# Mutating an antibody against a DUF86 protein

The target was a DUF86 domain-containing protein from Weissella confusa.

Target sequence: MGEKLTNRPALSLILQYIDEANRTGEEARNDFAVFVQTATYYNSISMNIMTIGELVAQLSTNLKNLYTDIPWKQIIGMRNYFAHGYRVMTPADIWETYKSDLPALATVVNRILEETDAELLDAIADGRTHA

Starting antibody Fv, numbered sequentially along each chain: VH: QVQLKESGPGLVAPSQSLSITCTVSGFSEPIYKDSWIRQPPGKGLEWLGVINNIGLKRYNSAFLSRLSISKDNSKSQVFLKMNSLQTDDTAIYYCVRTDDDDFDVWGAGTTVTVSS VL: DVLMTQTPLSLPVSLGDQASISCRSSQSLLAYDGNNYLEWYLQKPGQSPQLLIYKASNRASGVPDRFSGSGSGTDFTLKINRVEAEDLGLYYCFQNLQRPYTFGGGTKLEIK

Folding the sequences together gives this model.
Amino acid sequence: MGEKLTNRPALSLILQYIDEANRTGEEARNDFAVFVQTATYYNSISMNIMTIGELVAQLSTNLKNLYTDIPWKQIIGMRNYFAHGYRVMTPADIWETYKSDLPALATVVNRILEETDAELLDAIADGRTHA
Amino acid sequence: QVQLKESGPGLVAPSQSLSITCTVSGFSEPIYKDSWIRQPPGKGLEWLGVINNIGLKRYNSAFLSRLSISKDNSKSQVFLKMNSLQTDDTAIYYCVRTDDDDFDVWGAGTTVTVSS
Amino acid sequence: DVLMTQTPLSLPVSLGDQASISCRSSQSLLAYDGNNYLEWYLQKPGQSPQLLIYKASNRASGVPDRFSGSGSGTDFTLKINRVEAEDLGLYYCFQNLQRPYTFGGGTKLEIK
Repeated sequence: MGEKLTNRPALSLILQYIDEANRTGEEARNDFAVFVQTATYYNSISMNIMTIGELVAQLSTNLKNLYTDIPWKQIIGMRNYFAHGYRVMTPADIWETYKSDLPALATVVNRILEETDAELLDAIADGRTHA
Repeated sequence: QVQLKESGPGLVAPSQSLSITCTVSGFSEPIYKDSWIRQPPGKGLEWLGVINNIGLKRYNSAFLSRLSISKDNSKSQVFLKMNSLQTDDTAIYYCVRTDDDDFDVWGAGTTVTVSS
Repeated sequence: DVLMTQTPLSLPVSLGDQASISCRSSQSLLAYDGNNYLEWYLQKPGQSPQLLIYKASNRASGVPDRFSGSGSGTDFTLKINRVEAEDLGLYYCFQNLQRPYTFGGGTKLEIK
């Protein structure tokens, strides 16, 4: 399905992929050496981060304008670095995104879901106003 | 070719703040990161932190409380700010760009002396 | 932090000699991809550092083939097959696997 997600489904998927990254990190005992030496952990967390970036890119401009204290462009841009050489995107970058940025994003996403009506989120995503 | 030039204050009193500007000129790739590295006199190199082209920042934890890296893409400038300077912060400060086409481009460095 | 220990601190040579510099890390620099996240830099007198070797054994663009890097895990070596005058200066190893990224203390390659 190539259709654009609305805000509420995208926010829910962001939380789901953060939870997946957390489960992988717990299997690695939240130990950088285990993470960086284990292909399945490294690749799983990397894919989660890339997918989260894609989902954040799908959030509507109107929603992002309601939460201007969030660095949306930085979060979206993280996905672009996975296609580059190791000197631009290192294992430490991926690990610190997982350890620091994903929890901060989860806090923000939960705040949005608590503060904003789910019906309004979907209406904002469609850009529709009923005449 | 990308070229980097650091511009800093030269002499700074203890407990004051340091501000250094790295001006990037020449052809620039869209995906890169800019690192700050310093070299105290007669000592080795020390990595301070990094900012990439979209503003994502990472710092050496030893400096986290007093170091700030930022940038202005419209002026092709990267900034280093360090608070609470002490005499052991005397060093040559370098900015370094890394991208896929070049492995490293270093500025010539700017000397900062912290002295009463 | 990953401690990087270089030996020797000073390496006097005659031009044409082979030179060998050792770098040890307090933790393994080997990642799942089979790469060692270890670099070598040269700082010639009055100049900024320049990259010589990345991923422990790959020469950076423009670096002469008399430079070679080897080693894995925690022990790494830079060799210069026939030292030339332009090779004199300070050599640093550097790890970029684990933050903070750290440099070795340096090795001064100088004329006997």

All structures and binding effects described here were predicted by computation, not measured in a laboratory.

## The light loops around target Val36

The first mutant, heavy Asn53Arg/Phe103Leu with light Tyr32Asp, ranked far below the starting design. Light Tyr32 had lain against target Gln37, Ala39 and Tyr42, with a hydrogen bond to Asn43 and a backbone one to Val36. Heavy Phe103 had rested on target Arg87, while heavy Asn53 only grazed target Tyr81. The mutant could not be placed reliably, but a short, charged aspartate seemed a poor substitute for a broad aromatic ring.

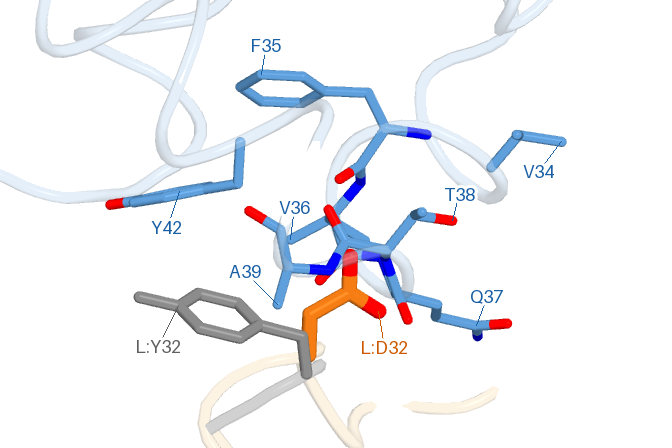
Light Tyr32Asp is laid onto the earlier pose near target Val36, Gln37 and Tyr42, with the old side chain gray, the new one orange and the target blue. Throughout, dashed lines are the polar contacts of just the one model drawn; the text follows the consensus of the predictions, so the two can differ.

With heavy Arg58Asp and light Leu97Lys, predicted binding was much weaker, and again no dependable pose emerged. Heavy Arg58 had formed salt bridges with target Glu96 and Asp101, which would probably repel an aspartate. Light Leu97 had sat against target Phe32, Val36 and Pro91, a hydrophobic patch with little to offer a charged lysine.

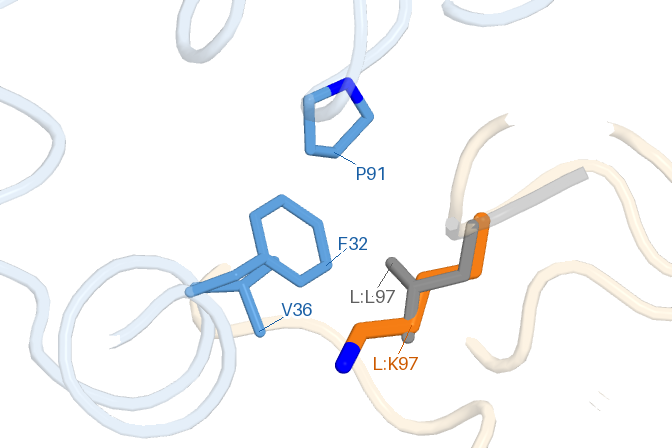
Light Leu97Lys is overlaid on the earlier pose beside target Phe32, Val36 and Pro91.

Heavy Asn52Ile with light Ala31Leu/Asn96Tyr ranked far higher and became the best design so far, with all three mutations carried forward. Where light Ala31 had hardly reached target Val36, leucine nestled against Val36, Tyr42 and Pro91. Heavy residue 52 moved from target Tyr81 to Met89, heavy Ile31 also left Tyr81, and light residue 96 stayed at the fringe near target Thr90. Fuller coverage of the hydrophobic patch by light Leu31 seemed the likeliest explanation, although that mutation was never tested alone.

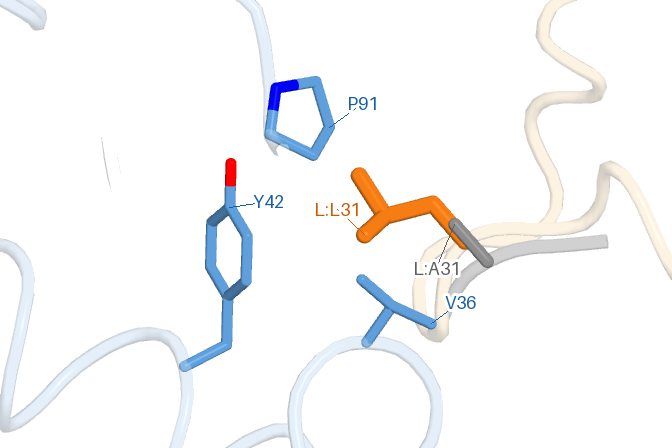
Light Ala31Leu is shown with target Val36, Tyr42 and Pro91.

Adding heavy Asp99Pro and light Leu97Phe left the ranking about level, and neither was kept. The phenylalanine covered the same target residues as the leucine and gained a backbone hydrogen bond to target Ala92, suggesting that the patch had room for a larger nonpolar group. Heavy residue 99 only brushed target Val88 in either form.

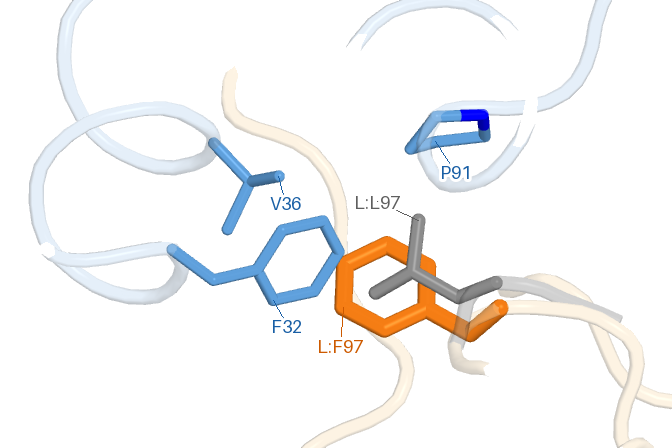
Light Leu97Phe appears beside target Phe32, Val36 and Pro91.

## The acidic patch and the surface near target Tyr42

Heavy Arg58Asn with light Asp33Trp was computed to be unfavorable. The shorter, neutral asparagine gave up the salt bridges to target Glu96 and Asp101, consistent with those acids preferring a long, positive partner. Light Asp33 had been at the edge of target Tyr86, and tryptophan, despite its size, found no lasting contact.

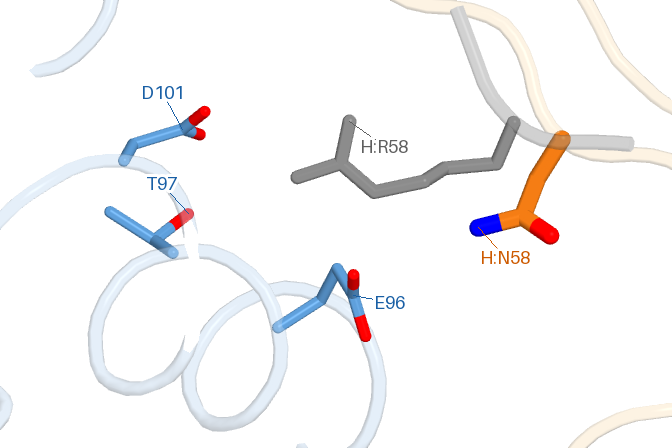
Heavy Arg58Asn is shown with target Glu96, Thr97 and Asp101.

Heavy Asp100Glu and light Tyr32Glu were together predicted to destabilize the complex greatly. Heavy Asp100 had touched and hydrogen-bonded to target His84, a fit that a longer side chain could have disturbed. Light Tyr32 again lost its ring to an acid. With no trustworthy pose for this mutant, either explanation remained tentative.

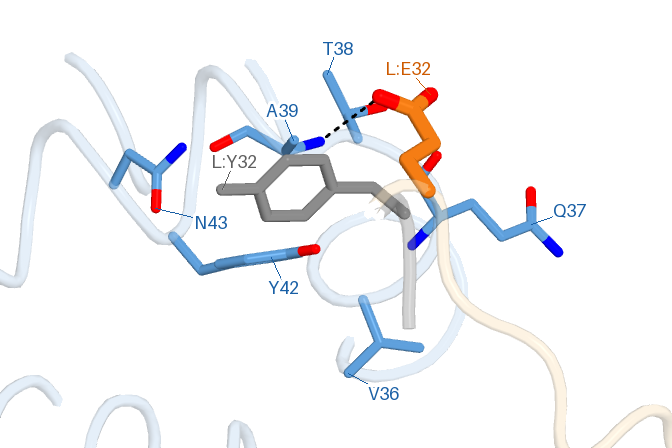
Light Tyr32Glu is drawn with target Val36 through Ala39, Tyr42 and Asn43.

Light Tyr32His/Leu97Tyr ranked far lower than the best design so far. Histidine preserved the backbone bond to target Val36 and much of the packing, but lost Thr38 and the hydrogen bond to Asn43. Light Tyr97 still met target Phe32 and Val36, though no longer Pro91. Since phenylalanine had been tolerated there, the added hydroxyl may have suited the nonpolar patch poorly.

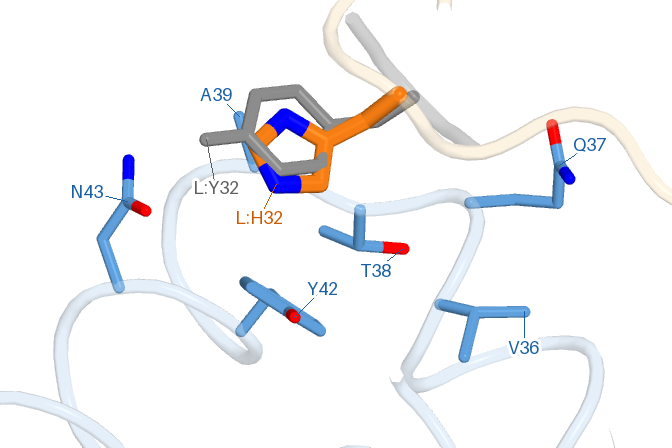
Light Tyr32His appears with target Val36, Thr38, Tyr42 and Asn43.

## Around target Arg87, Tyr81 and Tyr42

Predicted binding was much weaker for heavy Gly55Arg/Asp104Leu with light Gln98Glu. Heavy Asp104 had formed a salt bridge with target Arg87, which leucine could not supply, and heavy Thr98 lost contact with that arginine too. Heavy Gly55 had skimmed target Gln74 and its replacement found no stable partner, while light residue 98 stayed on target Phe32. The missing charge pair was a plausible cause, as was a new acid beside a hydrophobic ring.

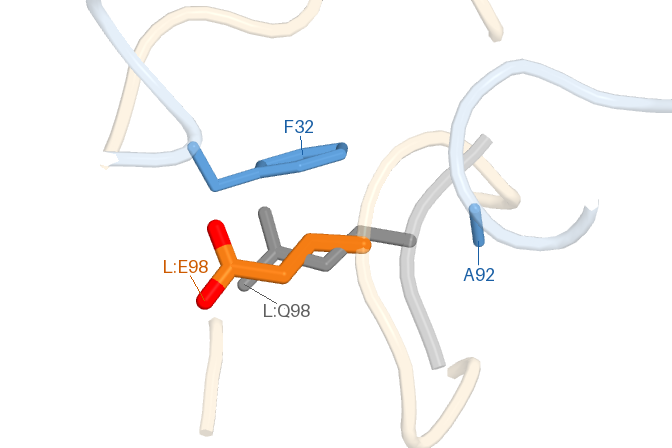
Light Gln98Glu is shown near target Phe32 and Ala92.

The mutant with heavy Ile54Leu/Asp99Thr and light Tyr101Asn ranked about the same as the best design so far and was set aside. Heavy Ile54 had rested on target Gly77, and leucine reached Gln74 and Tyr81 as well. Meanwhile, shortening light Tyr101 removed its hydrogen bond to target Thr90, and heavy residue 99 remained peripheral. The gain and the loss may have canceled.

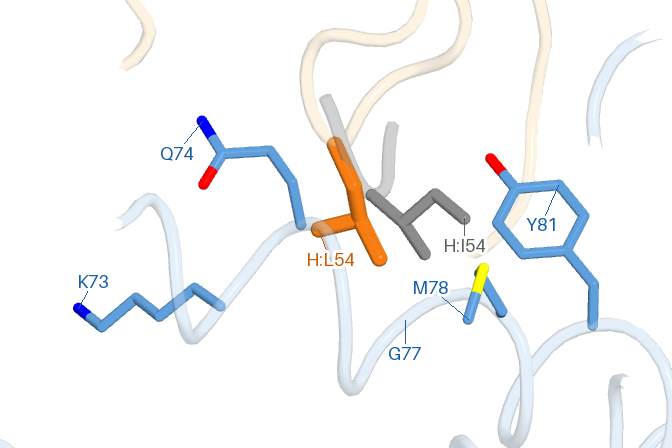
Heavy Ile54Leu is drawn with target Gln74, Gly77 and Tyr81.

Heavy Asp100Thr with light Tyr32Met was computed to be strongly unfavorable. Of the tyrosine's contacts, methionine retained only target Ala39, losing even the backbone bond to Val36. A flexible chain apparently could not seat the loop as a flat ring had. Heavy Thr100 also lacked the aspartate's hydrogen bond to target His84, and new heavy-chain contacts with target Tyr81 did not compensate.

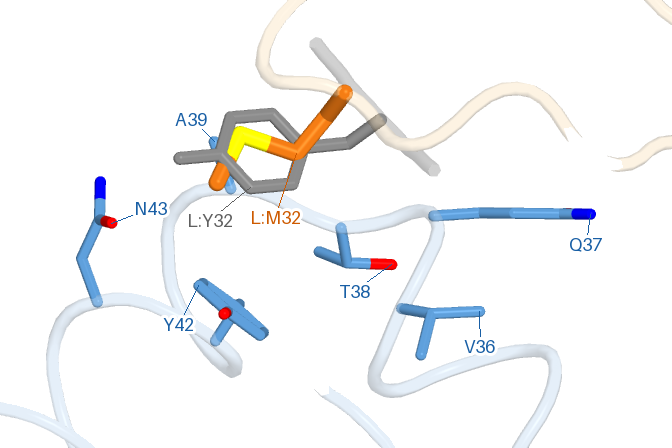
Light Tyr32Met appears beside target Val36, Ala39, Tyr42 and Asn43.

Heavy Thr98His/Asp101Gln with light Leu30Arg made little difference to predicted binding and was not retained. Heavy residue 98 traded its packing against target Arg87 for a glancing touch on Val88. Heavy residue 101 and light residue 30 hardly met the target before or after, which may explain why their changes in charge were tolerated.

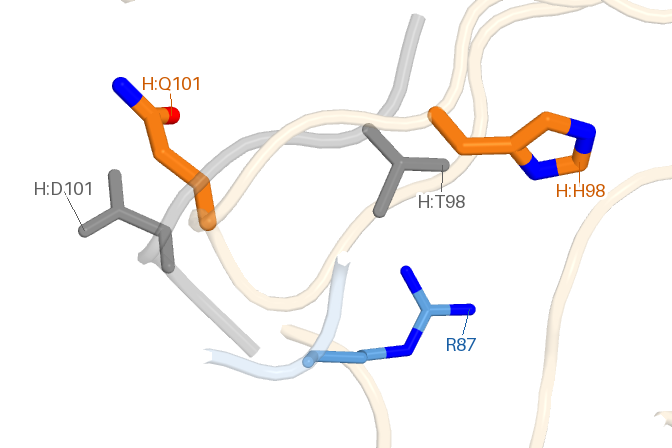
Heavy Thr98His and Asp101Gln are shown with target Arg87.

For light Tyr32Arg/Leu97Met, the ranking was far lower. No reliable pose was available to show why. Methionine kept light position 97 nonpolar, so suspicion fell more on the arginine, which put a flexible, charged chain where the ring had lain along target Gln37, Thr38, Ala39 and Tyr42.

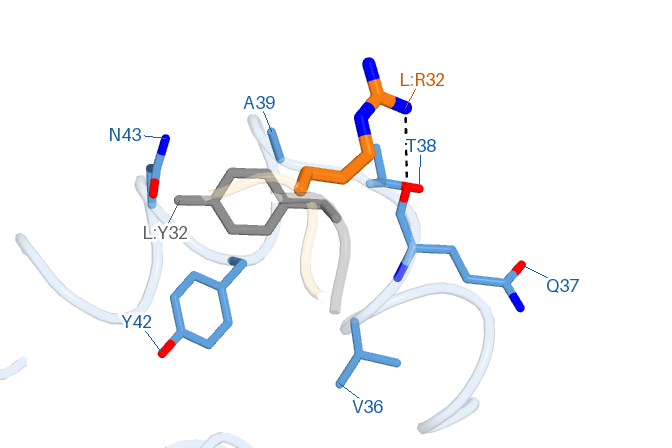
Light Tyr32Arg is drawn with target Val36 through Ala39, Tyr42 and Asn43.

## Around target Ala92, Asn43 and Met78

Heavy Ile52Asn with light Arg99Leu was predicted to stabilize the complex, and this mutant became the best design so far. The heavy mutation restored the original asparagine, which returned from target Met89 to Tyr81, and heavy Ile31 regained Tyr81 as well. Light Leu99 kept the arginine's packing against target Ala92 and Glu96 without its salt bridges to Asp93 and Glu96. Heavy Arg58 also lost its bridge to target Glu96 but kept the one to Asp101.

Salt bridges do not always repay the cost of pulling charges out of water, so nonpolar packing may have been enough here. The gain could also have come from the restored asparagine.

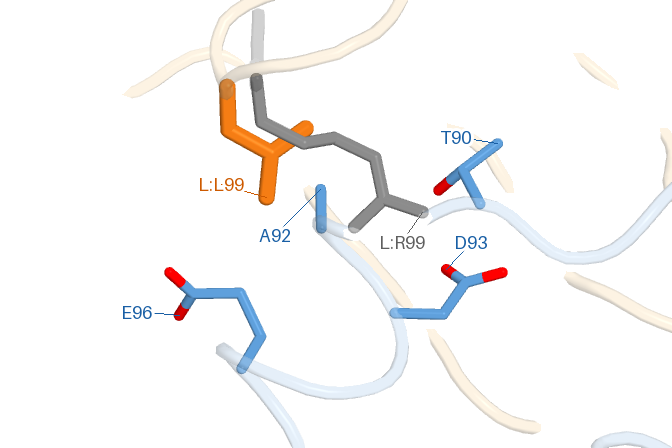
Light Arg99Leu is shown with target Thr90, Ala92, Asp93 and Glu96.

Built on that design, heavy Ile31Leu with light Tyr32Phe/Tyr54Arg ranked lower. Phenylalanine preserved the ring packing and the backbone bond to target Val36 but, lacking a hydroxyl, made no hydrogen bond to Asn43. Heavy Ile31 had touched target Tyr81, His84, Gly85 and Val88, whereas the differently branched leucine held only His84. Light Tyr54, a framework residue, had leaned on target Arg87, and its replacement made no steady contact, perhaps because the like charges repelled.

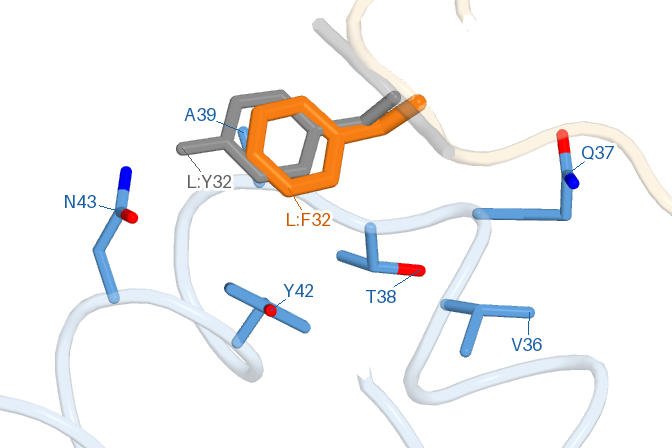
Light Tyr32Phe appears with target Val36, Gln37, Tyr42 and Asn43.

Predicted binding weakened with heavy Leu56Ile/Asp99Ser and light Tyr101Asp. Heavy residue 56 shifted from target Gln74 to Met78, and heavy residue 99 stayed marginal. Light residue 101 lost both its hydrogen bond to target Thr90 and its packing on Ala92. An earlier mutant had lost that bond with no net penalty, so the lost packing or an added negative charge near the target's acidic patch may have mattered more.

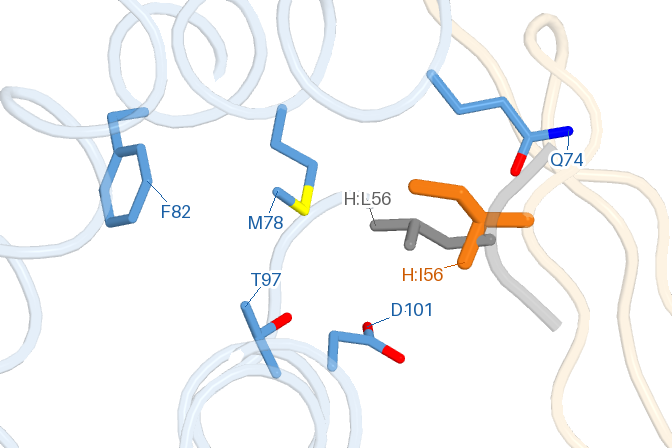
Heavy Leu56Ile is drawn with target Gln74, Met78 and Phe82.

## The whole interface

The best design overall carried light Ala31Leu/Asn96Tyr/Arg99Leu, with the heavy chain back at its original sequence. It ranked far higher than the start, and its interface was predicted with confidence.

Final sequence: VH: QVQLKESGPGLVAPSQSLSITCTVSGFSEPIYKDSWIRQPPGKGLEWLGVINNIGLKRYNSAFLSRLSISKDNSKSQVFLKMNSLQTDDTAIYYCVRTDDDDFDVWGAGTTVTVSS VL: DVLMTQTPLSLPVSLGDQASISCRSSQSLLLYDGNNYLEWYLQKPGQSPQLLIYKASNRASGVPDRFSGSGSGTDFTLKINRVEAEDLGLYYCFQYLQLPYTFGGGTKLEIK

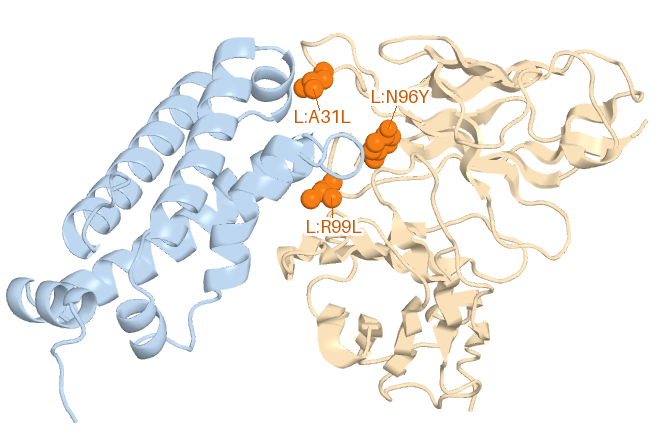
The final complex is shown with the target pale blue, the binder pale orange and the side chains that differ from the start as orange spheres.

Because mutations always came in groups, the lessons for single positions remained inferences. The predictions favored nonpolar coverage of target Phe32, Val36, Tyr42 and Pro91, with leucine at light 31 and leucine or phenylalanine at light 97. Most consistently, they favored tyrosine at light 32, which both packed and hydrogen-bonded to target Asn43. Every mutant that replaced it ranked lower.

Elsewhere, the predictions favored a positive arginine at heavy 58 facing target Asp101, isoleucine at heavy 31 and asparagine at heavy 52 against target Tyr81, and leucine at light 99. Around target Arg87, they favored keeping an acid at heavy 104 and an aromatic ring at light 54. They argued against charges on the hydrophobic patch, acids at heavy 58 or light 101, and above all charged or flexible replacements for light Tyr32.